# Fitting a nanobody to the helices of a DUF1844 protein

This site on a DUF1844 domain-containing protein from Deferribacter poses a problem of mixed chemistry. Its helices and neighbouring loop set hydrophobic side chains among hydroxyls, amides and charges, so a binder must cover greasy patches while replacing the hydrogen bonds that polar groups make with water.

Target sequence: MDEKSYFETLFFSLVTTFETNALIAMGKISNPVTGKLEKDLDAAKMNIDILRMIKDRTKNNLSEKEEKHLTAAITNLELNYVEELKLNGKS

Starting nanobody: QVQLQESGGGLVQPGGSLRLSCAASGSDARILLMGWYRQVPGKERELVATINVGGATIFADSARGRFTISRGNAKNTVYLQMNNLKPEDTAVYYCWSFGYGDDYSETWGQGTQVTVSS

Backbone model:
Amino acid sequence: MDEKSYFETLFFSLVTTFETNALIAMGKISNPVTGKLEKDLDAAKMNIDILRMIKDRTKNNLSEKEEKHLTAAITNLELNYVEELKLNGKS
Amino acid sequence: QVQLQESGGGLVQPGGSLRLSCAASGSDARILLMGWYRQVPGKERELVATINVGGATIFADSARGRFTISRGNAKNTVYLQMNNLKPEDTAVYYCWSFGYGDDYSETWGQGTQVTVSS
């Protein structure tokens, strides 16, 4: 594996780490410590904002593949986050 | 849609080893995580281990130190190496994946029995 491919894989791993944390915090994945579906929408927001910060700080320095991956992750998480807010705000 | 095929279960003596494998197929979903859960009859499924696209791993306390999880050379294949097996490891082991197709969702394999007995 060449260095560019290796670092690209690390970038996807980094993005996936925060995406997964947000999903755990939105109750989409079981919390690995407790084994239960739990929600903490403040924690979800923070992990999404970390990805938004990474996108801002890496502007013009990502490959097309990296940029599309990060943008899709943020978009998908934000859609799910807004839906969770509606469920909490409208119930 | 993601489909999971696991193999490698069976009967083993205490202290023995088994290697479980799981291959994911389906071209439409972005897989974020793959891993293994296990279930003892009458109890809920519990996490054993997960691995992400970059190789970062998470282990349940019961598995840490005895089990390893790795990605195979083939795309979307994972292995669970289980060493120093104990009777309490007896369970049905399920391959599990989490990804994004139309929305975030999980997929489960059919399960493979692991029995640790004299």

All structures and binding effects here come from computation rather than experiment. Residues are numbered sequentially along each chain, without an antibody numbering scheme. Each nanobody mutant is built from and compared with the template, the best design so far.

## The helical face and its neighbouring loop

L33M/F98L ranks far lower than the starting template. In the binder, CDR3's Phe98 rests against target Leu23, Lys28 and Ile29, while CDR1's Leu33 grazes target Thr20 and Ile29. The mutant cannot be placed reliably, perhaps because leucine covers less of this patch than an aromatic ring.

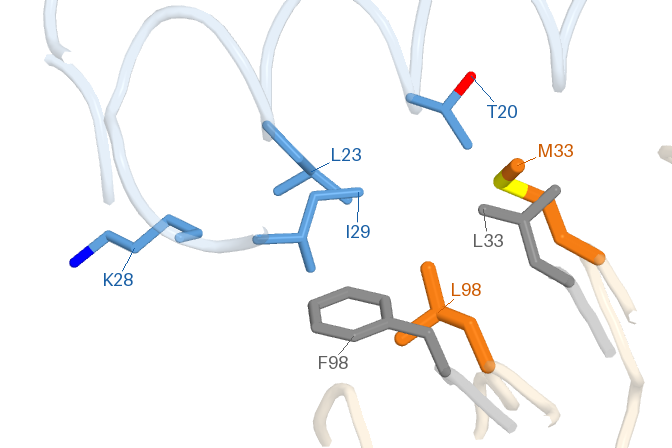
L33M/F98L, with old side chains gray, new ones orange and target Thr20, Leu23, Lys28 and Ile29 blue. In every panel, a dashed line is a polar contact in that particular model; the description keeps to bonds found in a majority of the models.

L33Y/V53S is a much poorer predicted binder, with no dependable binding mode. Position 33 grows, while CDR2's Val53, which meets target Phe12, turns polar. Losing that hydrophobic contact may matter, but the two effects cannot be separated.

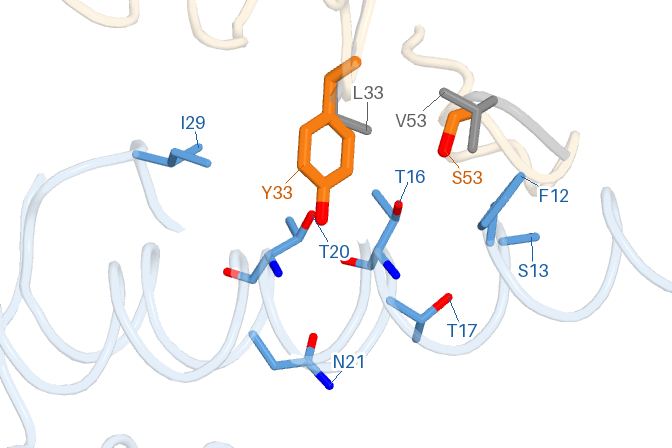
L33Y/V53S overlaid on the template's pose, near target Phe12, Thr16 and Thr20.

The predicted effect of N52F/Y104I is strongly negative. Binder Asn52 hydrogen-bonds to target Ser13, and CDR3's Tyr104 bonds to target Glu19 while lying against Leu23, Asn76, Leu77 and Asn80. Neither new side chain can form such bonds, which may explain the uncertain placement.

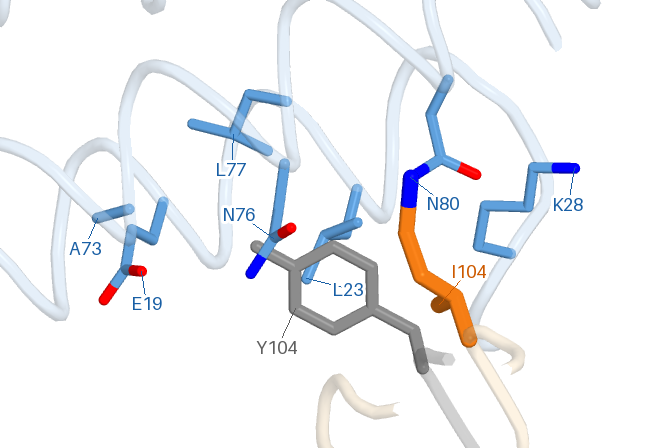
Y104I among target Glu19, Leu23, Asn76, Leu77 and Asn80.

L33Y/F98L/G101V is expected to hurt greatly and yields no convincing complex. Binder Gly101 has no steady target contact to lose, whereas the Phe98 ring again disappears from target Leu23 and Ile29, making it a recurring suspect.

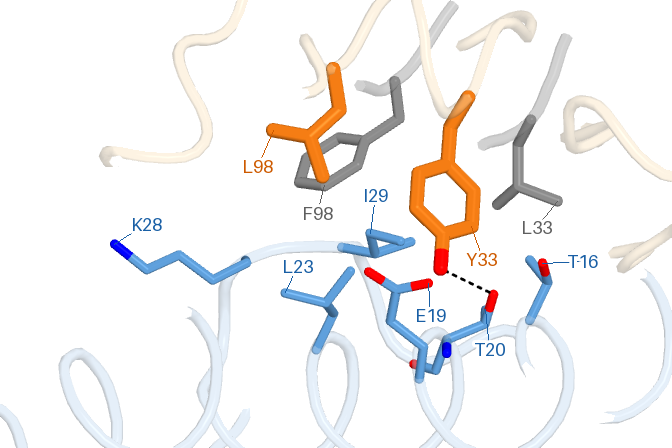
L33Y/F98L beside target Thr20, Leu23, Lys28 and Ile29.

## Polar partners along the helices

V53L/Y100F/Y104F ranks far lower. The binder's Tyr100 and Tyr104 hydrogen-bond to target Asn76 and Glu19 respectively, and phenylalanine keeps their rings without the hydroxyls. That loss could account for the unresolved binding mode, as could the larger leucine beside target Phe12.

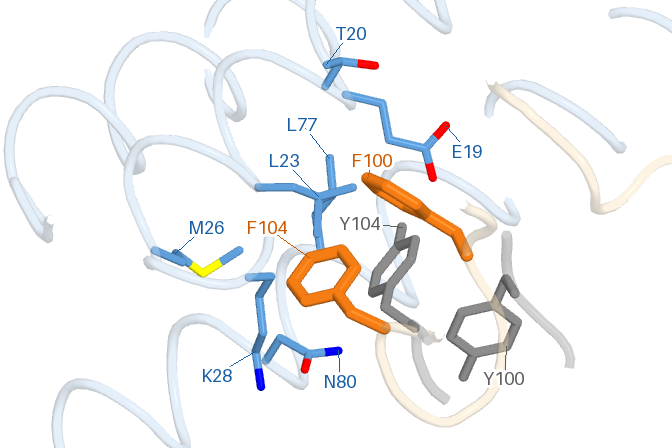
Y100F/Y104F superimposed on the template's pose, with target Glu19, Leu23 and Asn80.

For V53G/I58H/Y100D, the predicted effect is sharply negative. The original side chains touch target Phe12, Pro32 and Asn76 respectively. The mutant has no trustworthy placement, plausibly because it gives up so much nonpolar surface.

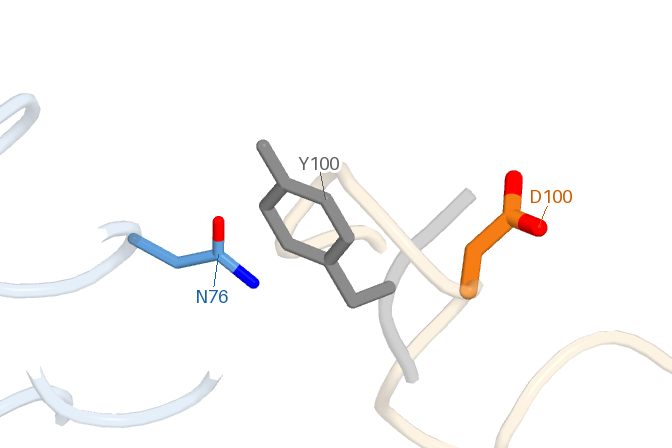
Y100D laid onto the template's pose beside target Asn76.

R30I/N52H/W96Y is a far poorer predicted binder, and its geometry is uncertain. Isoleucine cannot reproduce the salt bridge from CDR1's Arg30 to target Glu19. The other substitutions alter the partners of target Ser13 and Ile29, so the cost may be shared.

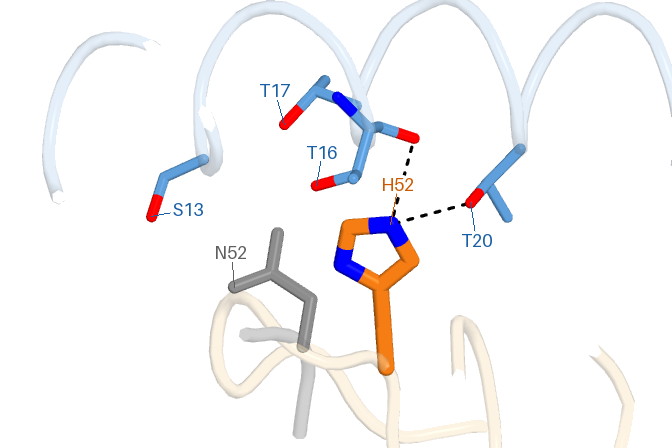
N52H near target Ser13, Thr16, Thr17 and Thr20.

## Around the target's serine and threonines

G54N/F98L ranks much lower, without a credible complex. Binder Gly54 only brushes target Thr9 and Ser13, and asparagine could crowd that spot. However, every mutant carrying F98L has fared badly, suggesting that target Leu23 and Ile29 prefer the ring.

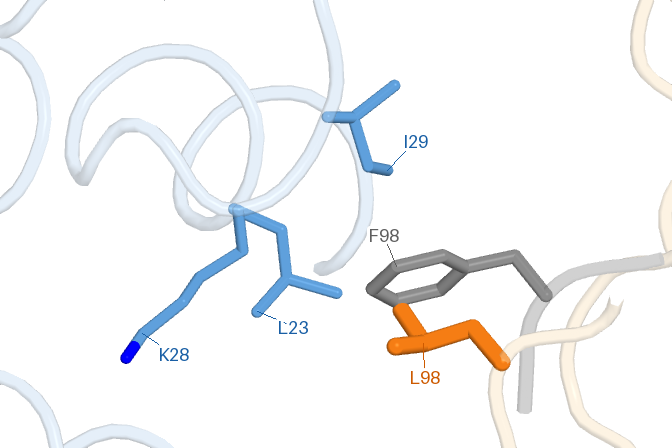
F98L against target Leu23, Lys28 and Ile29.

L33Y/A56Q/G101V ranks higher and becomes the template. Where Leu33 hardly reached the target, Tyr33 lies against target Thr16 and hydrogen-bonds to Thr20. A ring bearing a hydroxyl suits threonines, which are part greasy and part polar. Binder Gln56 only skims target Ser13 and Thr17, and Val101 makes no steady contact.

Elsewhere, binder Arg30 gains target Ala72 and Ala73, and the Gly54 backbone replaces Asn52 in bonding to target Ser13. Packing from binder Leu47 to target Pro32 and from Val53 to target Phe12 fades. Tyr33 is a plausible contributor, though its earlier appearances show that it does not guarantee a gain.

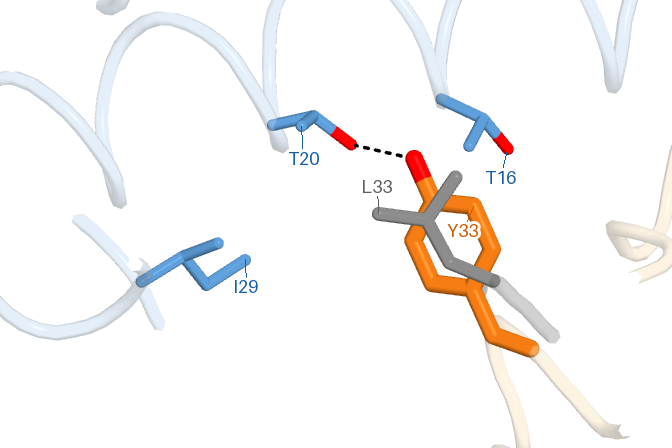
L33Y beside target Thr16, Thr20 and Ile29.

L32F/Y100I/Y104Q is expected to hurt severely. Binder Leu32 sits against target Glu19, Tyr100 against Asn76, and Tyr104 spans both. No clear binding mode emerges, possibly because two CDR3 rings vanish as position 32 grows.

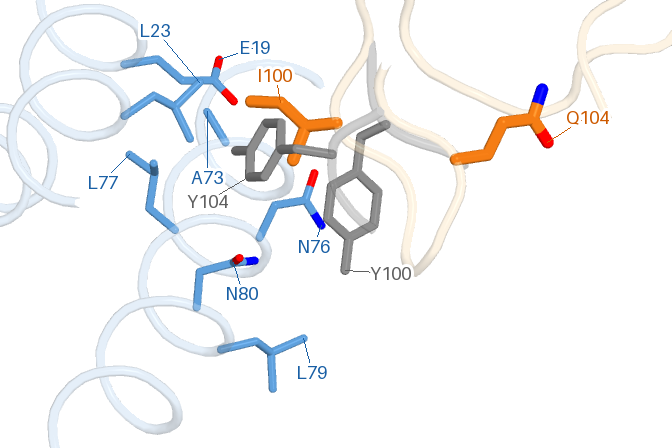
Y100I/Y104Q overlaid on the template's pose, among target Glu19, Leu23, Asn76 and Asn80.

N52G/V53F is a better predicted binder, and both substitutions carry forward. Glycine gives up Asn52's contact with target Thr16, but Phe53 nestles against target Phe12 and His69, where valine only grazed Phe12 and Thr16. Binder Gln56 also gains a hydrogen bond to the backbone of target Ser13 and contact with Thr16. Aromatic packing probably helps, and glycine may make room for it, but neither substitution is tested alone.

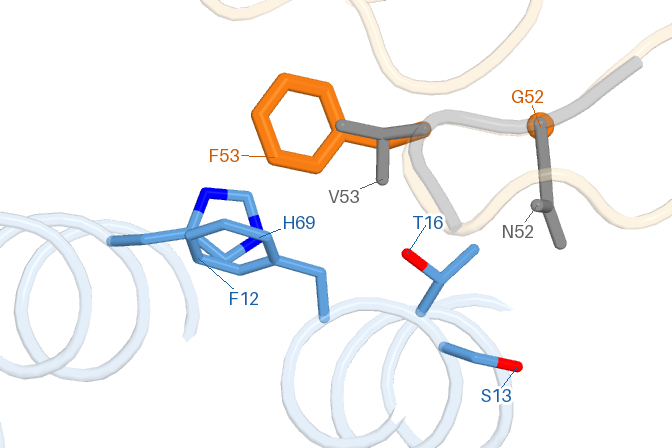
N52G/V53F with target Phe12, Ser13, Thr16 and His69.

## The target's Glu19 and its surroundings

R30H/Q56L ranks lower than this new template. His30 keeps contact with target His69, Ala72 and Ala73, but offers Glu19 a hydrogen bond in place of a salt bridge. Leu56 loses glutamine's bonds to target Ser13. A new salt bridge from binder Asp103 to target Lys28 apparently fails to compensate.

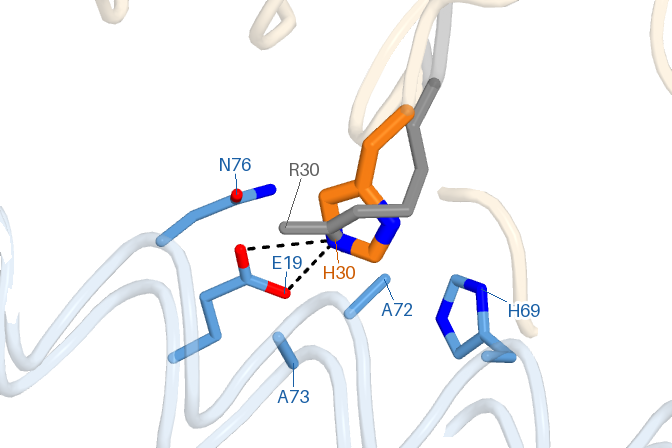
R30H near target Glu19, His69, Ala72 and Ala73.

L32K/F98Y has a large negative predicted effect. Lysine might seem a match for target Glu19, but it replaces leucine's packing there, while Tyr98 brings a hydroxyl toward hydrophobic target Leu23 and Ile29. With no reliable complex, either explanation remains tentative.

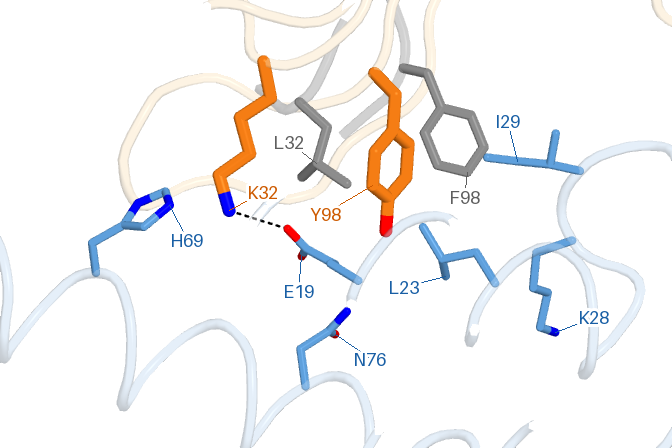
L32K/F98Y with target Glu19, Leu23, Lys28 and Ile29.

Y100S/Y104H is a much poorer predicted binder whose placement is unclear. Both replacements can hydrogen-bond, but they are smaller, suggesting that polarity alone cannot replace the tyrosines' coverage of target Leu23, Asn76 and Leu77.

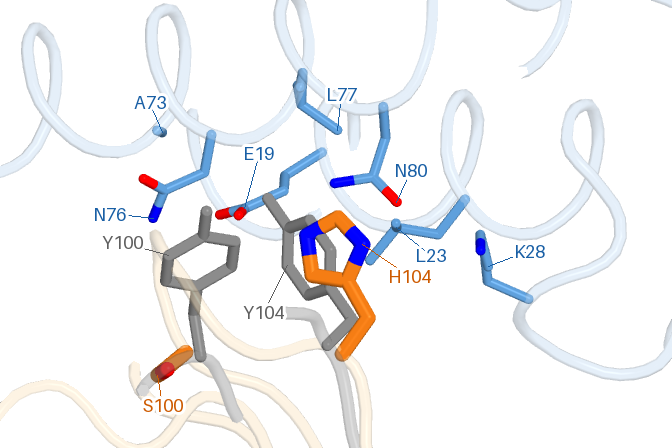
Y100S/Y104H laid onto the template's pose, near target Glu19, Leu23, Asn76 and Leu77.

R30T/D103N/Y104R ranks far lower. It removes the arginine paired with target Glu19, neutralizes the aspartate bonded to target Asn80, and puts a charge where Tyr104 meets target leucines. Any of these could underlie the lack of a settled binding mode.

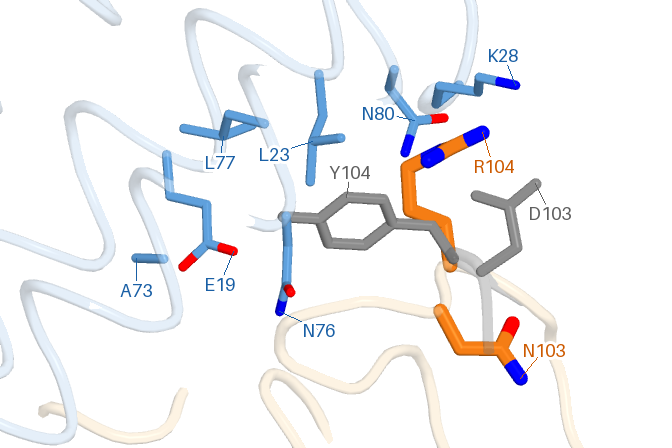
D103N/Y104R superimposed on the template's pose, with target Glu19, Leu23, Lys28 and Asn80.

## The surface beneath the CDR1 and CDR3 rings

The predicted effect of Y33I/G54A is strongly negative. Ile33 touches target Thr20 and Ile29 but loses tyrosine's hydrogen bond and its packing against Thr16, while Ala54 remains marginal. Binder Arg30 slips off target Ala72 and Ala73, and Phe53 trades target His69 for Ser13 and Thr16. Although binder Ile58 gains target Pro32, the shift suggests that Tyr33, Gly54 or both help seat the loops.

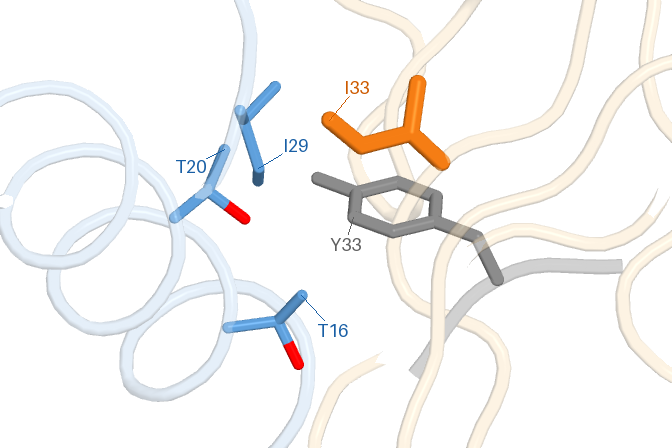
Y33I beside target Thr16, Thr20 and Ile29.

F98Y/Y100N is expected to hurt badly, and no dependable complex results. A hydroxyl again approaches target Leu23 and Ile29, while the ring covering target Asn76 is removed. Either change could be responsible.

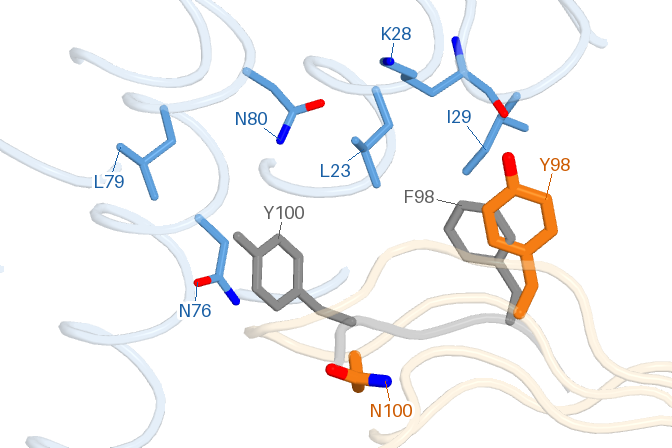
F98Y/Y100N overlaid on the template's pose, near target Leu23, Ile29 and Asn76.

R30T/Y104W ranks far below the template. Both of the binder's polar links to target Glu19 are altered: threonine is short and uncharged, and tryptophan is bulkier than tyrosine and lacks its hydroxyl. The placement is too uncertain to show which matters more.

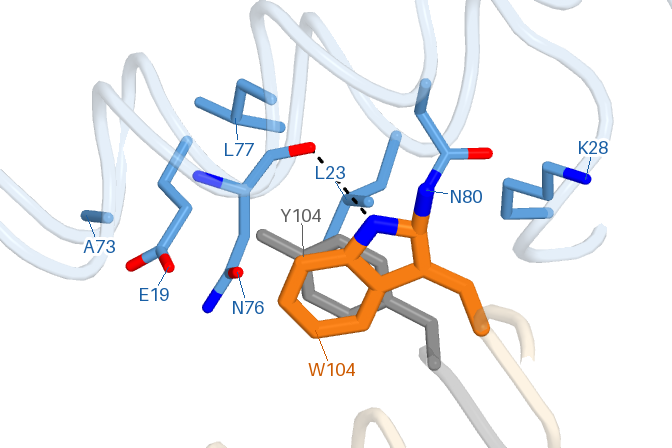
Y104W among target Glu19, Leu23, Asn76, Leu77 and Asn80.

## The whole interface

The best design carries L33Y/N52G/V53F/A56Q/G101V. It is a far better predicted binder than the starting nanobody, with a confidently modelled interface.

Final sequence: QVQLQESGGGLVQPGGSLRLSCAASGSDARILYMGWYRQVPGKERELVATIGFGGQTIFADSARGRFTISRGNAKNTVYLQMNNLKPEDTAVYYCWSFGYVDDYSETWGQGTQVTVSS

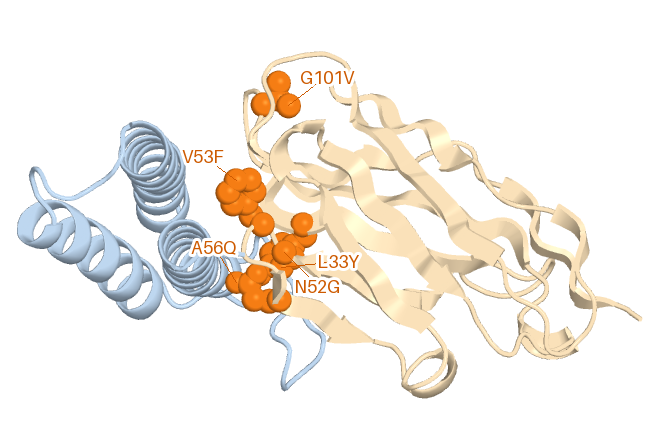
The final complex, with the target pale blue, the binder pale orange and side chains that differ from the start as orange spheres.

The predictions favor surrounding target Glu19 with a salt bridge from Arg30, packing from Leu32 and a hydrogen bond from Tyr104, whose ring also covers target Leu23 and Leu77. Along target Ser13, Thr16 and Thr20, they favor side chains that both pack and hydrogen-bond, as Tyr33 and Gln56 do. Binder Phe53, with glycine beside it, suits target Phe12 and His69, and Phe98 suits target Leu23 and Ile29. Binder Tyr100 supplies a ring against target Asn76, and Asp103 a hydrogen bond to Asn80. Val101 has no evident contact role.

The predictions argue against shrinking the CDR3 rings, replacing Tyr104, adding a hydroxyl at position 98 or removing the charge at position 30. Because every mutant combines substitutions, each of these single-position preferences remains an inference.